Client: The target is a ketosteroid isomerase-like enzyme from Actinomycetota, with this sequence: MSDTALATEAAVHHAHEAYLDAINSNDVARFLATVTDDIVFLPPNSEPITGKGAVGPWVAAYFEAVQTVWSKTTVELVVADGLAYEWYRYQVVDSPRDGGEPTTDKGNGVNIYRPDADGAWSVWRDIWSAAS

The starting binder is this nanobody: QVQLVESGGGLVQAGGSLRLSCAASGRTLSIQAMGWFRQAPGKEREFVAAIMNVFRIKYYADSVKGRFTISRDNAKNTVYLQMNSLKPEDTAVYYCAAILIATDLKEEEYYDYWGQGTQVTVSS

Predicted structure:
């Protein structure tokens, strides 16, 4: 594996960590900084949520409702031709901000990352399905 | 287009229980959250509970917290409101509502579709 290939995989790993940290900050602006302008969310049982203009309000409602804590384990990561593919497993614990019983969910997802003009990698697509 | 049909209302004694159902049909995959509102005679319609479609995040008004439980059956496109420990103050017409773009789930102005309502009467 070439030095350039290793540097690219490291950059994608940093993008994964930045995305997860931003989600776990529960901060909409930090979250939106980790995704591309043409981000598409593909949630279960839902039409796609396309672009920061739709994703932002959706995520804002989520963070307003709960303090969310996600854990993700990368199952597979492949970088090729200016894209990165990641299969992850997740667990999420959502604690209602106005008090109430926390909930837990588990599932699998796929992130696709793209580099921007500055060479930083951001989430371009996020698709997931819940185990339950 | 989305249609919402409530059922399960009725007359019950204080301390009793009722379960409301709201069946959604049409373009149900476009719905990001569903909720329940209620309106007592002479009062403004008020938020009761809501549930987000994807994350199943549940919201409750303070007046019903601990007594009411909202839930969703995705296979049936149906949202339920289990109402326990009912009080005369819970007497109202209960409306099911759906929101296409989740934002402030407690604000009725953001809900795009509404059912016709079902009467709940709690006698002392």
């Amino acid at each position: 594996m070439s030095d350039t290939a290793l540097a690219t995989e490291a950059a994608v790993h940093h993008a994964h960590e930045a995305y997860l940290d931003a989600i776990n900050s529960n901060d909409v602006a930090r979250f939106l900084a980790t995704v591309t302008d043409d981000i598409v969310f593909l949630p279960p049982n839902s039409e796609p949520i396309t672009g920061k203009g739709a994703v932002g309000p959706w995520v804002a409602a989520y963070f307003e409702a709960v303090q969310t804590v996600w854990s993700k384990t990368t199952v597979e990561l492949v970088v090729a031709d200016g894209l990165a593919y990641e299969w992850y497993r997740y667990q999420v614990v959502d604690s209602p901000r106005d008090g109430g019983e926390p909930t837990t969910d588990k599932g699998n997802g796929v992130n696709i990352y793209r580099p921007d003009a500055d060479g930083a990698w951001s989430v371009w697509r996020d698709i997931w399905s819940a185990a339950s | 287009q989305v249609q919402l049909v409530e059922s399960g209302g009725g007359l019950v004694q204080a301390g009793g229980s009722l379960r409301l159902s709201c069946a959604a049909s049409g373009r149900t995959l476009s719905i990001q959250a569903m909720g329940w509102f209620r309106q007592a005679p002479g009062k403004e319609r008020e938020f009761v509970a809501a549930i987000m479609n994807v994350f199943r995040i549940k919201y409750y008004a303070d007046s019903v917290k601990g007594r009411f439980t909202i839930s969703r059956d995705n296979a049936k496109n149906t949202v339920y409101l289990q109402m326990n420990s009912l009080k005369p103050e819970d007497t109202a017409v209960y409306y099911c509502a759906a929101i296409l773009i989740a934002t402030d789930l407690k604000e009725e102005e953001y809900y795009d579709y509404w059912g016709q309502g079902t009467q709940v009467t709690v006698s002392s």

Consultant: All the structures and binding outcomes here are computational predictions, not assay measurements.

Client: The first mutant has S30D in CDR1 and R56S in CDR2, numbering sequentially along each chain. Keep or toss, binding-wise?

Consultant: Toss; predicted binding worsens. Both replacements make the binder more negative, but neither this mutant nor the starting design settles into a reliable pose, so contacts cannot explain the result.

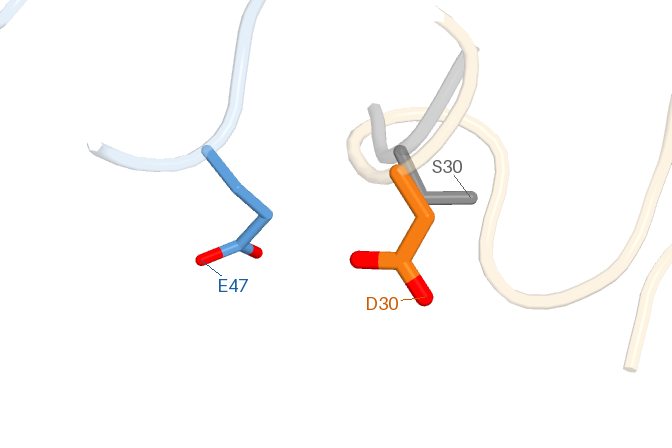
S30D near target E47, with the old side chain in gray, the new one in orange and the target's residues in blue. Throughout, dashed lines are the polar contacts of just the one model drawn; the text goes by what most predictions agree on, which may be fewer bonds.

Client: Does N53D, in CDR2, strengthen or weaken the complex with the target?

Consultant: It weakens the predicted complex. A neutral amide becomes an acid of similar shape, but the binder's placement is still too uncertain to say what that charge meets.

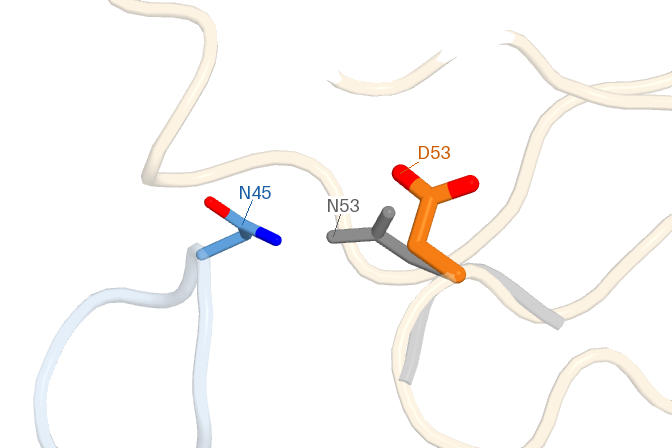
N53D, shown with target N45.

Client: Evaluate the effect of F55L, also in CDR2, on affinity for the target.

Consultant: Computed affinity decreases. Leucine is still hydrophobic, though smaller and without the aromatic ring. With no dependable pose before or after, there is no lost contact to point to.

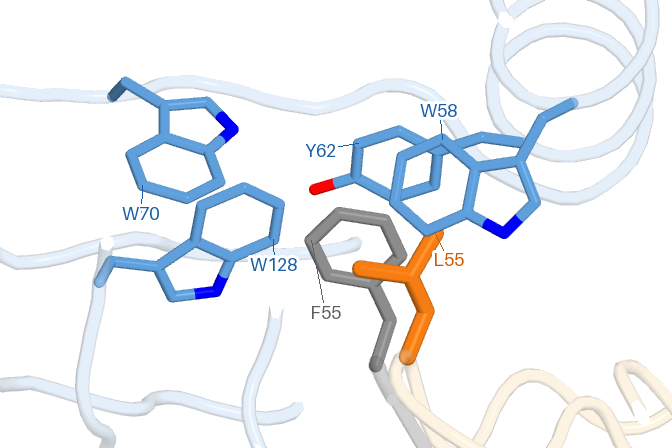
F55L with target W58, Y62, W70 and W128.

Client: V54F in CDR2 with T103W in CDR3: keep or toss?

Consultant: Toss; binding is expected to worsen. Two small side chains become bulky aromatics, yet the binder still finds no definite position, and their effects cannot be separated. The starting design remains the baseline.

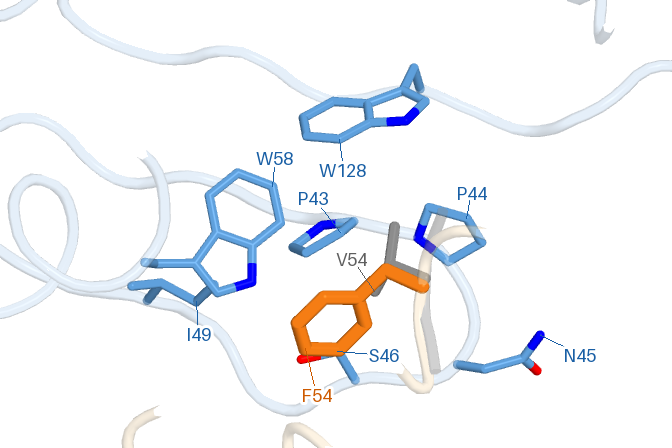
V54F amid target residues including P43, W58 and W128.

Client: Does A102I, in CDR3, strengthen or weaken the complex?

Consultant: It strengthens the predicted complex greatly. The binder now adopts a well-defined pose, with its I102 resting against W58 in a target helix. The longer, branched side chain plausibly covers indole surface that alanine's methyl cannot reach. A102I is carried forward in the new baseline.

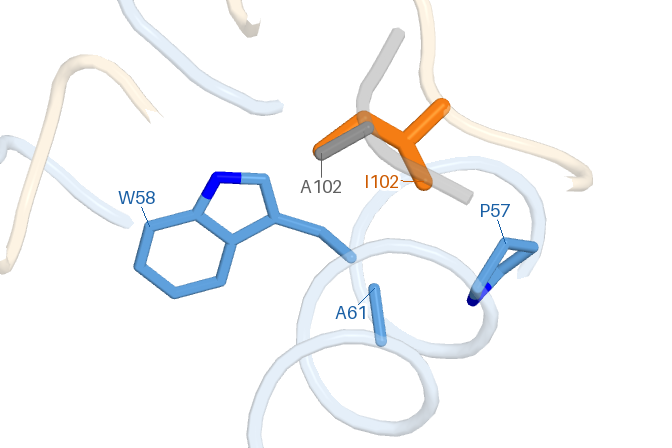
A102I beside target P57, W58 and A61.

Client: Evaluate the effect on affinity of V54L together with I102A.

Consultant: Predicted affinity decreases sharply. In the baseline, binder V54 lies against target P43 and W58, and binder I102 meets the same tryptophan; the mutant loses the defined pose altogether. Undoing A102I could well account for that, so the effect of leucine at 54 remains unknown.

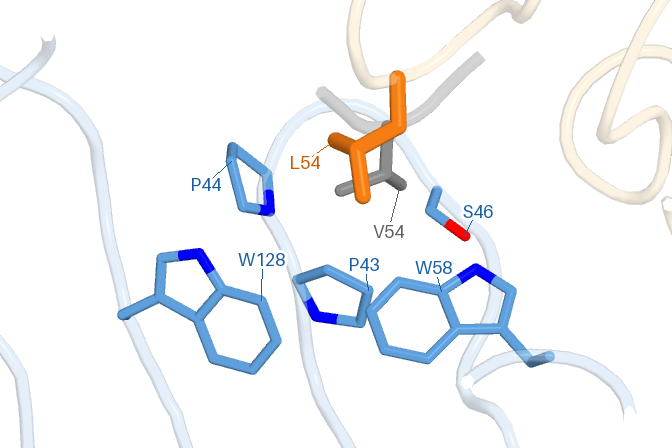
V54L with target P43, P44, S46, W58 and W128.

Client: N53W: keep or toss, binding-wise?

Consultant: Toss; modelled binding worsens. Binder N53 has no consistent partner, and tryptophan there only grazes target N45. Binder M52 picks up a contact with target Y62, but that does not save the mutant. Perhaps the loop must accommodate a large ring that finds little to bury itself against.

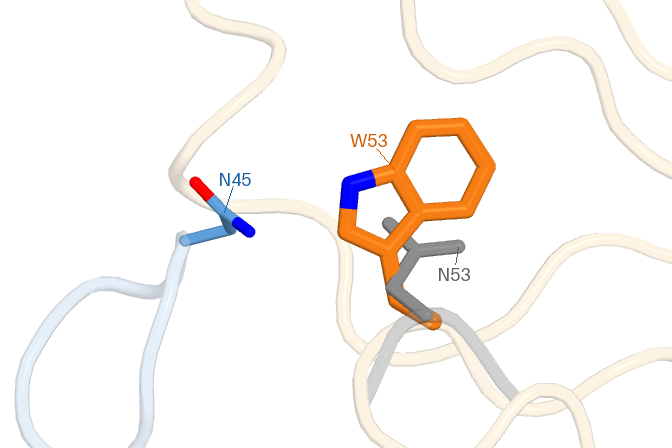
N53W next to target N45.

Client: Does I57W, in the binder's CDR2, strengthen or weaken the complex?

Consultant: It weakens it, by prediction. The isoleucine sits against target Y62, A65 and V66. Tryptophan keeps those, extends to target D94, P96 and T103, and hydrogen bonds to that aspartate. The contacts alone do not explain the decline, but they show that touching more of the target need not help.

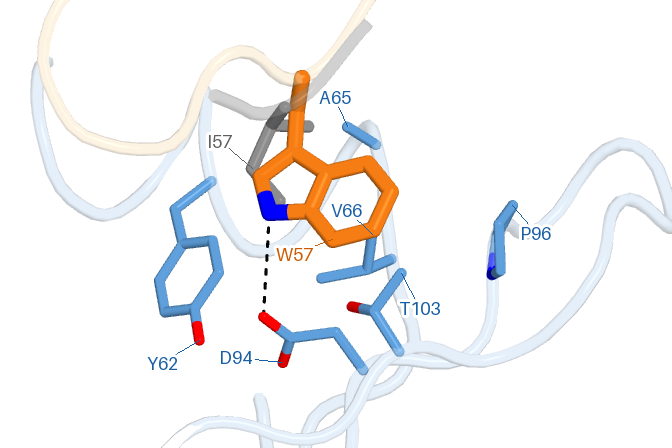
Binder I57W with target Y62, A65, V66, D94, P96 and T103.

Client: Evaluate what S30K with I102Y does to affinity.

Consultant: Computed affinity falls steeply. Binder S30 only brushes target E47, while binder I102 leans on target W58; after the replacements, no reliable pose remains. Lysine might seem a good match for the glutamate, but the rigid, polar-tipped tyrosine may fit poorly where isoleucine fits well. That is only a suspicion, since both change together.

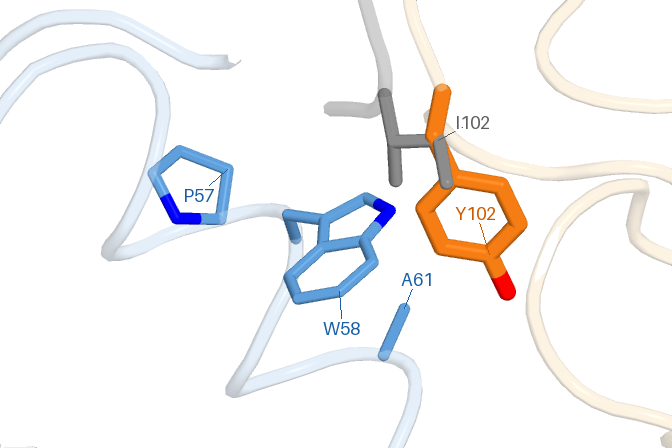
I102Y beside target P57, W58 and A61.

Client: L29G, in CDR1: keep or toss?

Consultant: Either. Predicted binding is essentially unaffected, so the baseline keeps L29. Glycine gives up the leucine's packing against target N45 but retains the backbone-to-backbone hydrogen bond with target E47, which needs no side chain. Binder R27 also gains packing against target E47, and binder M52 against target Y62, which may offset the loss.

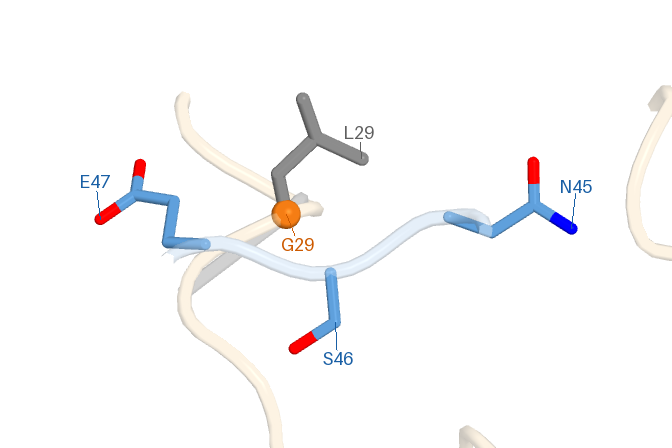
L29G alongside target N45, S46 and E47.

Client: Does M52L, in CDR2, strengthen or weaken the complex?

Consultant: It weakens the modelled complex severely. Binder M52 nestles against target W58 and A61, whereas leucine holds no lasting contact with the target. The replacement looks conservative, but methionine is unbranched, flexible and longer. It probably reaches a part of the helix surface that the forked leucine cannot.

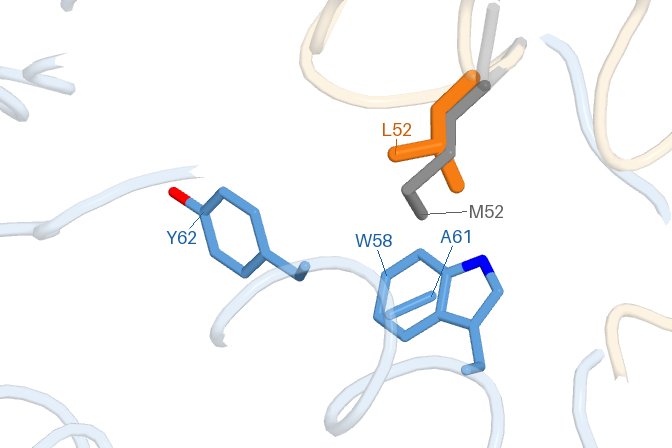
M52L with target W58, A61 and Y62.

Client: Evaluate the effect of F55W on the binder's affinity.

Consultant: Expected affinity decreases. Binder F55 sits among the target aromatics W58, Y62, W70 and W128, and tryptophan meets exactly the same residues. The partners therefore give no explanation, though the larger ring may crowd the cluster or leave its NH without a hydrogen bond.

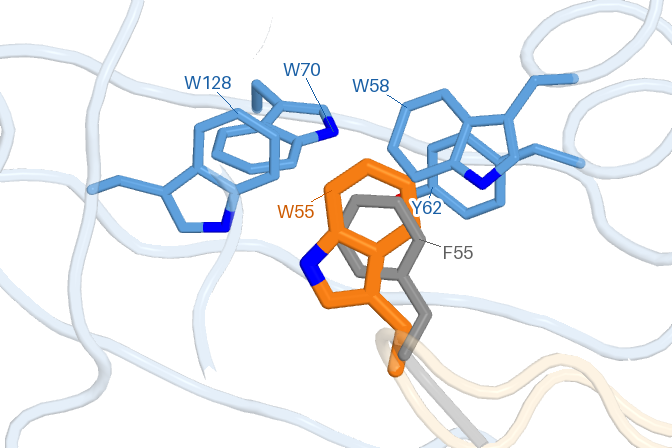
F55W among target W58, Y62, W70 and W128.

Client: I101K, in CDR3: keep or toss, binding-wise?

Consultant: Either. Computed binding is about the same, and I101 stays. The isoleucine has no regular target contact, and lysine merely skims target A54, while binder M52 gains contact with target Y62. Position 101 seems peripheral enough to accept a charge, despite being next to binder I102.

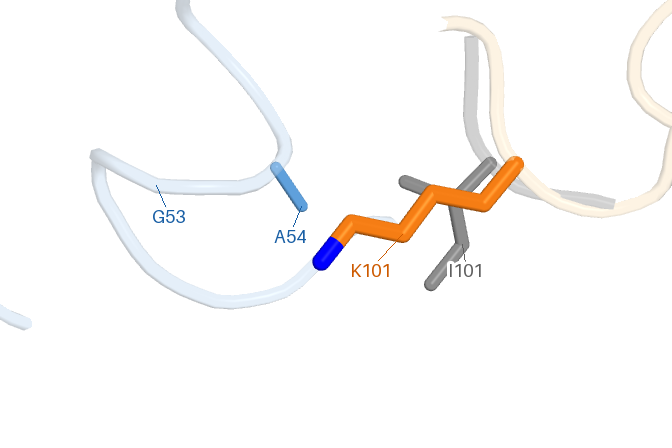
I101K near target G53 and A54.

Client: Do F55L and T103I, made together in the binder, strengthen or weaken the complex?

Consultant: They strengthen it in the prediction, and both join the baseline. Binder T103 hardly reaches target P57, whereas isoleucine packs against it, a sensible match for proline's nonpolar ring. Binder L55 keeps target W58 and Y62 but lets go of W70 and W128. F55L alone fares worse in the starting design, which hints that T103I supplies the gain, but that background has no settled pose, so the credit is uncertain.

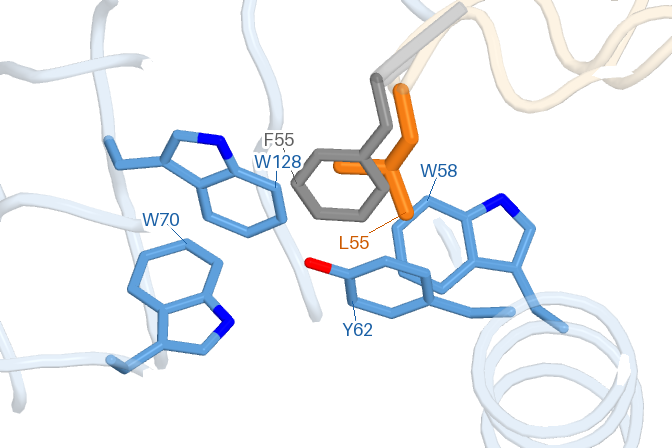
F55L, shown against target W58, Y62, W70 and W128.

Client: Evaluate the effect of the binder replacement I57P on affinity.

Consultant: Predicted affinity increases, making this mutant the baseline. The binder's new proline keeps target Y62 but gives up A65 and V66, and the surrounding contacts shift. Binder M52 gains target Y62, binder L55 gains target W70, and K106 in CDR3 forms a salt bridge with target E64. Meanwhile, binder Q32 and L55 both lose target W58.

Proline restricts the backbone, so it may hold CDR2 in a shape that seats its neighbours better. That would fit the poorer showing of tryptophan here: loop shape may matter more than side-chain reach.

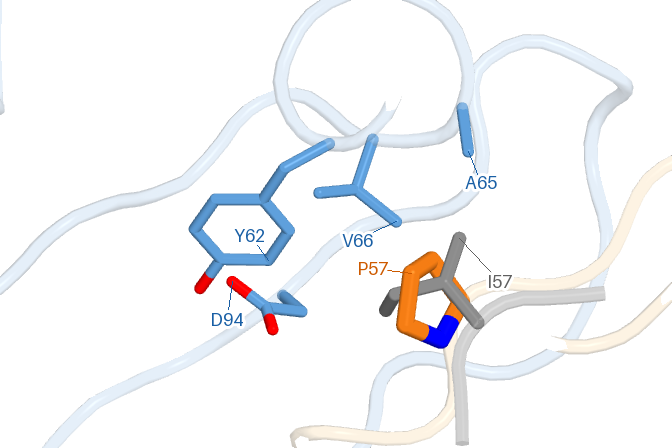
Binder I57P with target Y62, A65, V66 and D94.

Client: L55M with K106R: keep or toss?

Consultant: Either. Modelled binding hardly changes, and the baseline stands. Methionine lies against target Y62 and W70 just as leucine does, and arginine preserves the salt bridge to target E64. Each replacement appears to do the same chemical job as before, although opposing effects could be hidden in the pair.

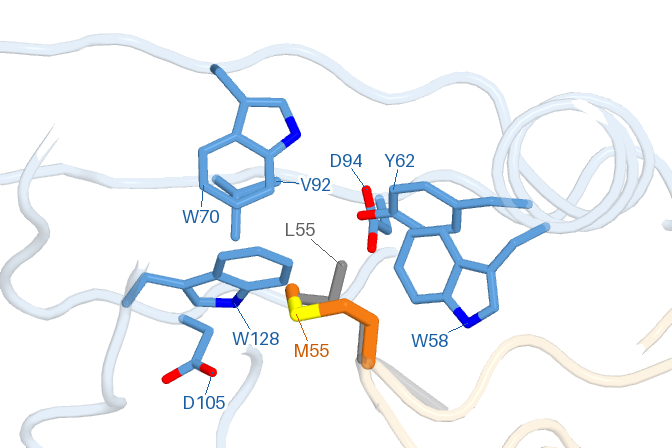
L55M amid target residues including W58, Y62, W70 and W128.

Client: Does S30T strengthen or weaken the complex?

Consultant: It is predicted to do neither, so S30 stays. Serine and threonine both make only glancing contact with target E47. The salt bridge from binder R27 to that glutamate disappears without evident cost, suggesting that it contributes little.

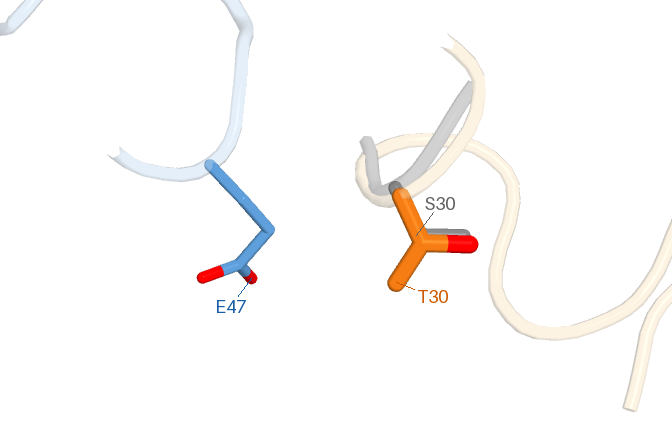
S30T close to target E47.

Client: Evaluate the effect of L55F on affinity for the target.

Consultant: There is no discernible effect on computed affinity, and the baseline keeps L55. Phenylalanine retains target Y62 and W70 and adds W128, while binder Q32 regains target W58. The extra contacts bring no clear benefit. This also suggests that T103I drives the earlier paired gain, though the binder now carries I57P as well.

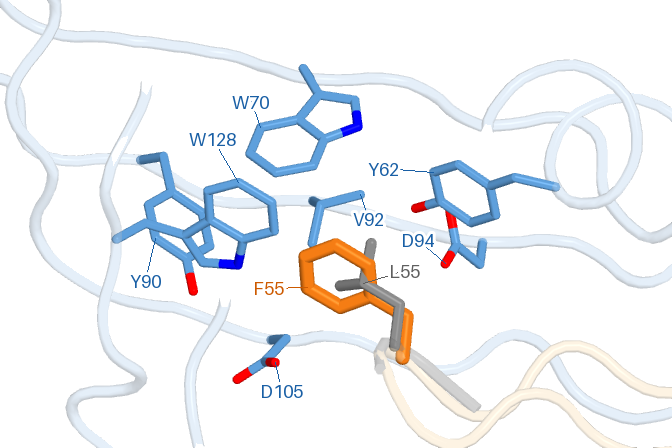
L55F with target residues including Y62, W70 and W128.

Client: Which design is best overall?

Consultant: The baseline carrying F55L, I57P, A102I and T103I, which has a confidently modelled interface and is predicted to bind far better than the start. Its sequence is: QVQLVESGGGLVQAGGSLRLSCAASGRTLSIQAMGWFRQAPGKEREFVAAIMNVLRPKYYADSVKGRFTISRDNAKNTVYLQMNSLKPEDTAVYYCAAILIIIDLKEEEYYDYWGQGTQVTVSS

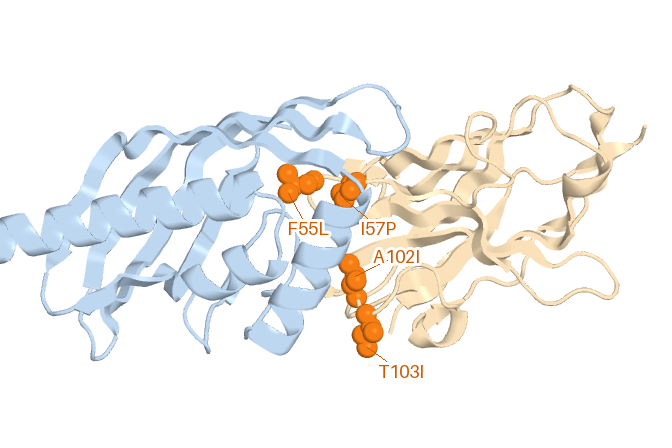
The whole final complex, with the target in pale blue, the binder in pale orange and the side chains that differ from the start as orange spheres.

Client: What does this target want from a binder?

Consultant: The predictions favor medium-sized hydrophobic side chains against the target's helical surface around W58, A61 and Y62. In CDR3, isoleucine at 102 brings the large gain, and isoleucine at 103 probably helps. Neither is among the final model's steady contacts, so their role may go beyond direct packing. In CDR2, the favored residues are methionine at 52 against target W58, A61 and Y62, valine at 54 against target P43 and W58, and proline at 57 against target Y62. Binder position 55, facing target Y62 and W70, accepts leucine, phenylalanine and apparently methionine.

Around that core, binder Y59 hydrogen bonds to the backbone of target A61 and lies against A61 and A65, and framework K65 meets target D98, though no mutant probes either. A positive side chain at binder 106 pairs with target E64. CDR1 holds target E47 through the backbone of residue 29 and a seemingly dispensable salt bridge from R27.

The predictions disfavor leucine at binder 52, alanine at 102, and tryptophan at 53, 55 or 57, with weaker evidence against aspartate at 53 and tyrosine at 102. On this surface, they reward the fit of a side chain more than its bulk.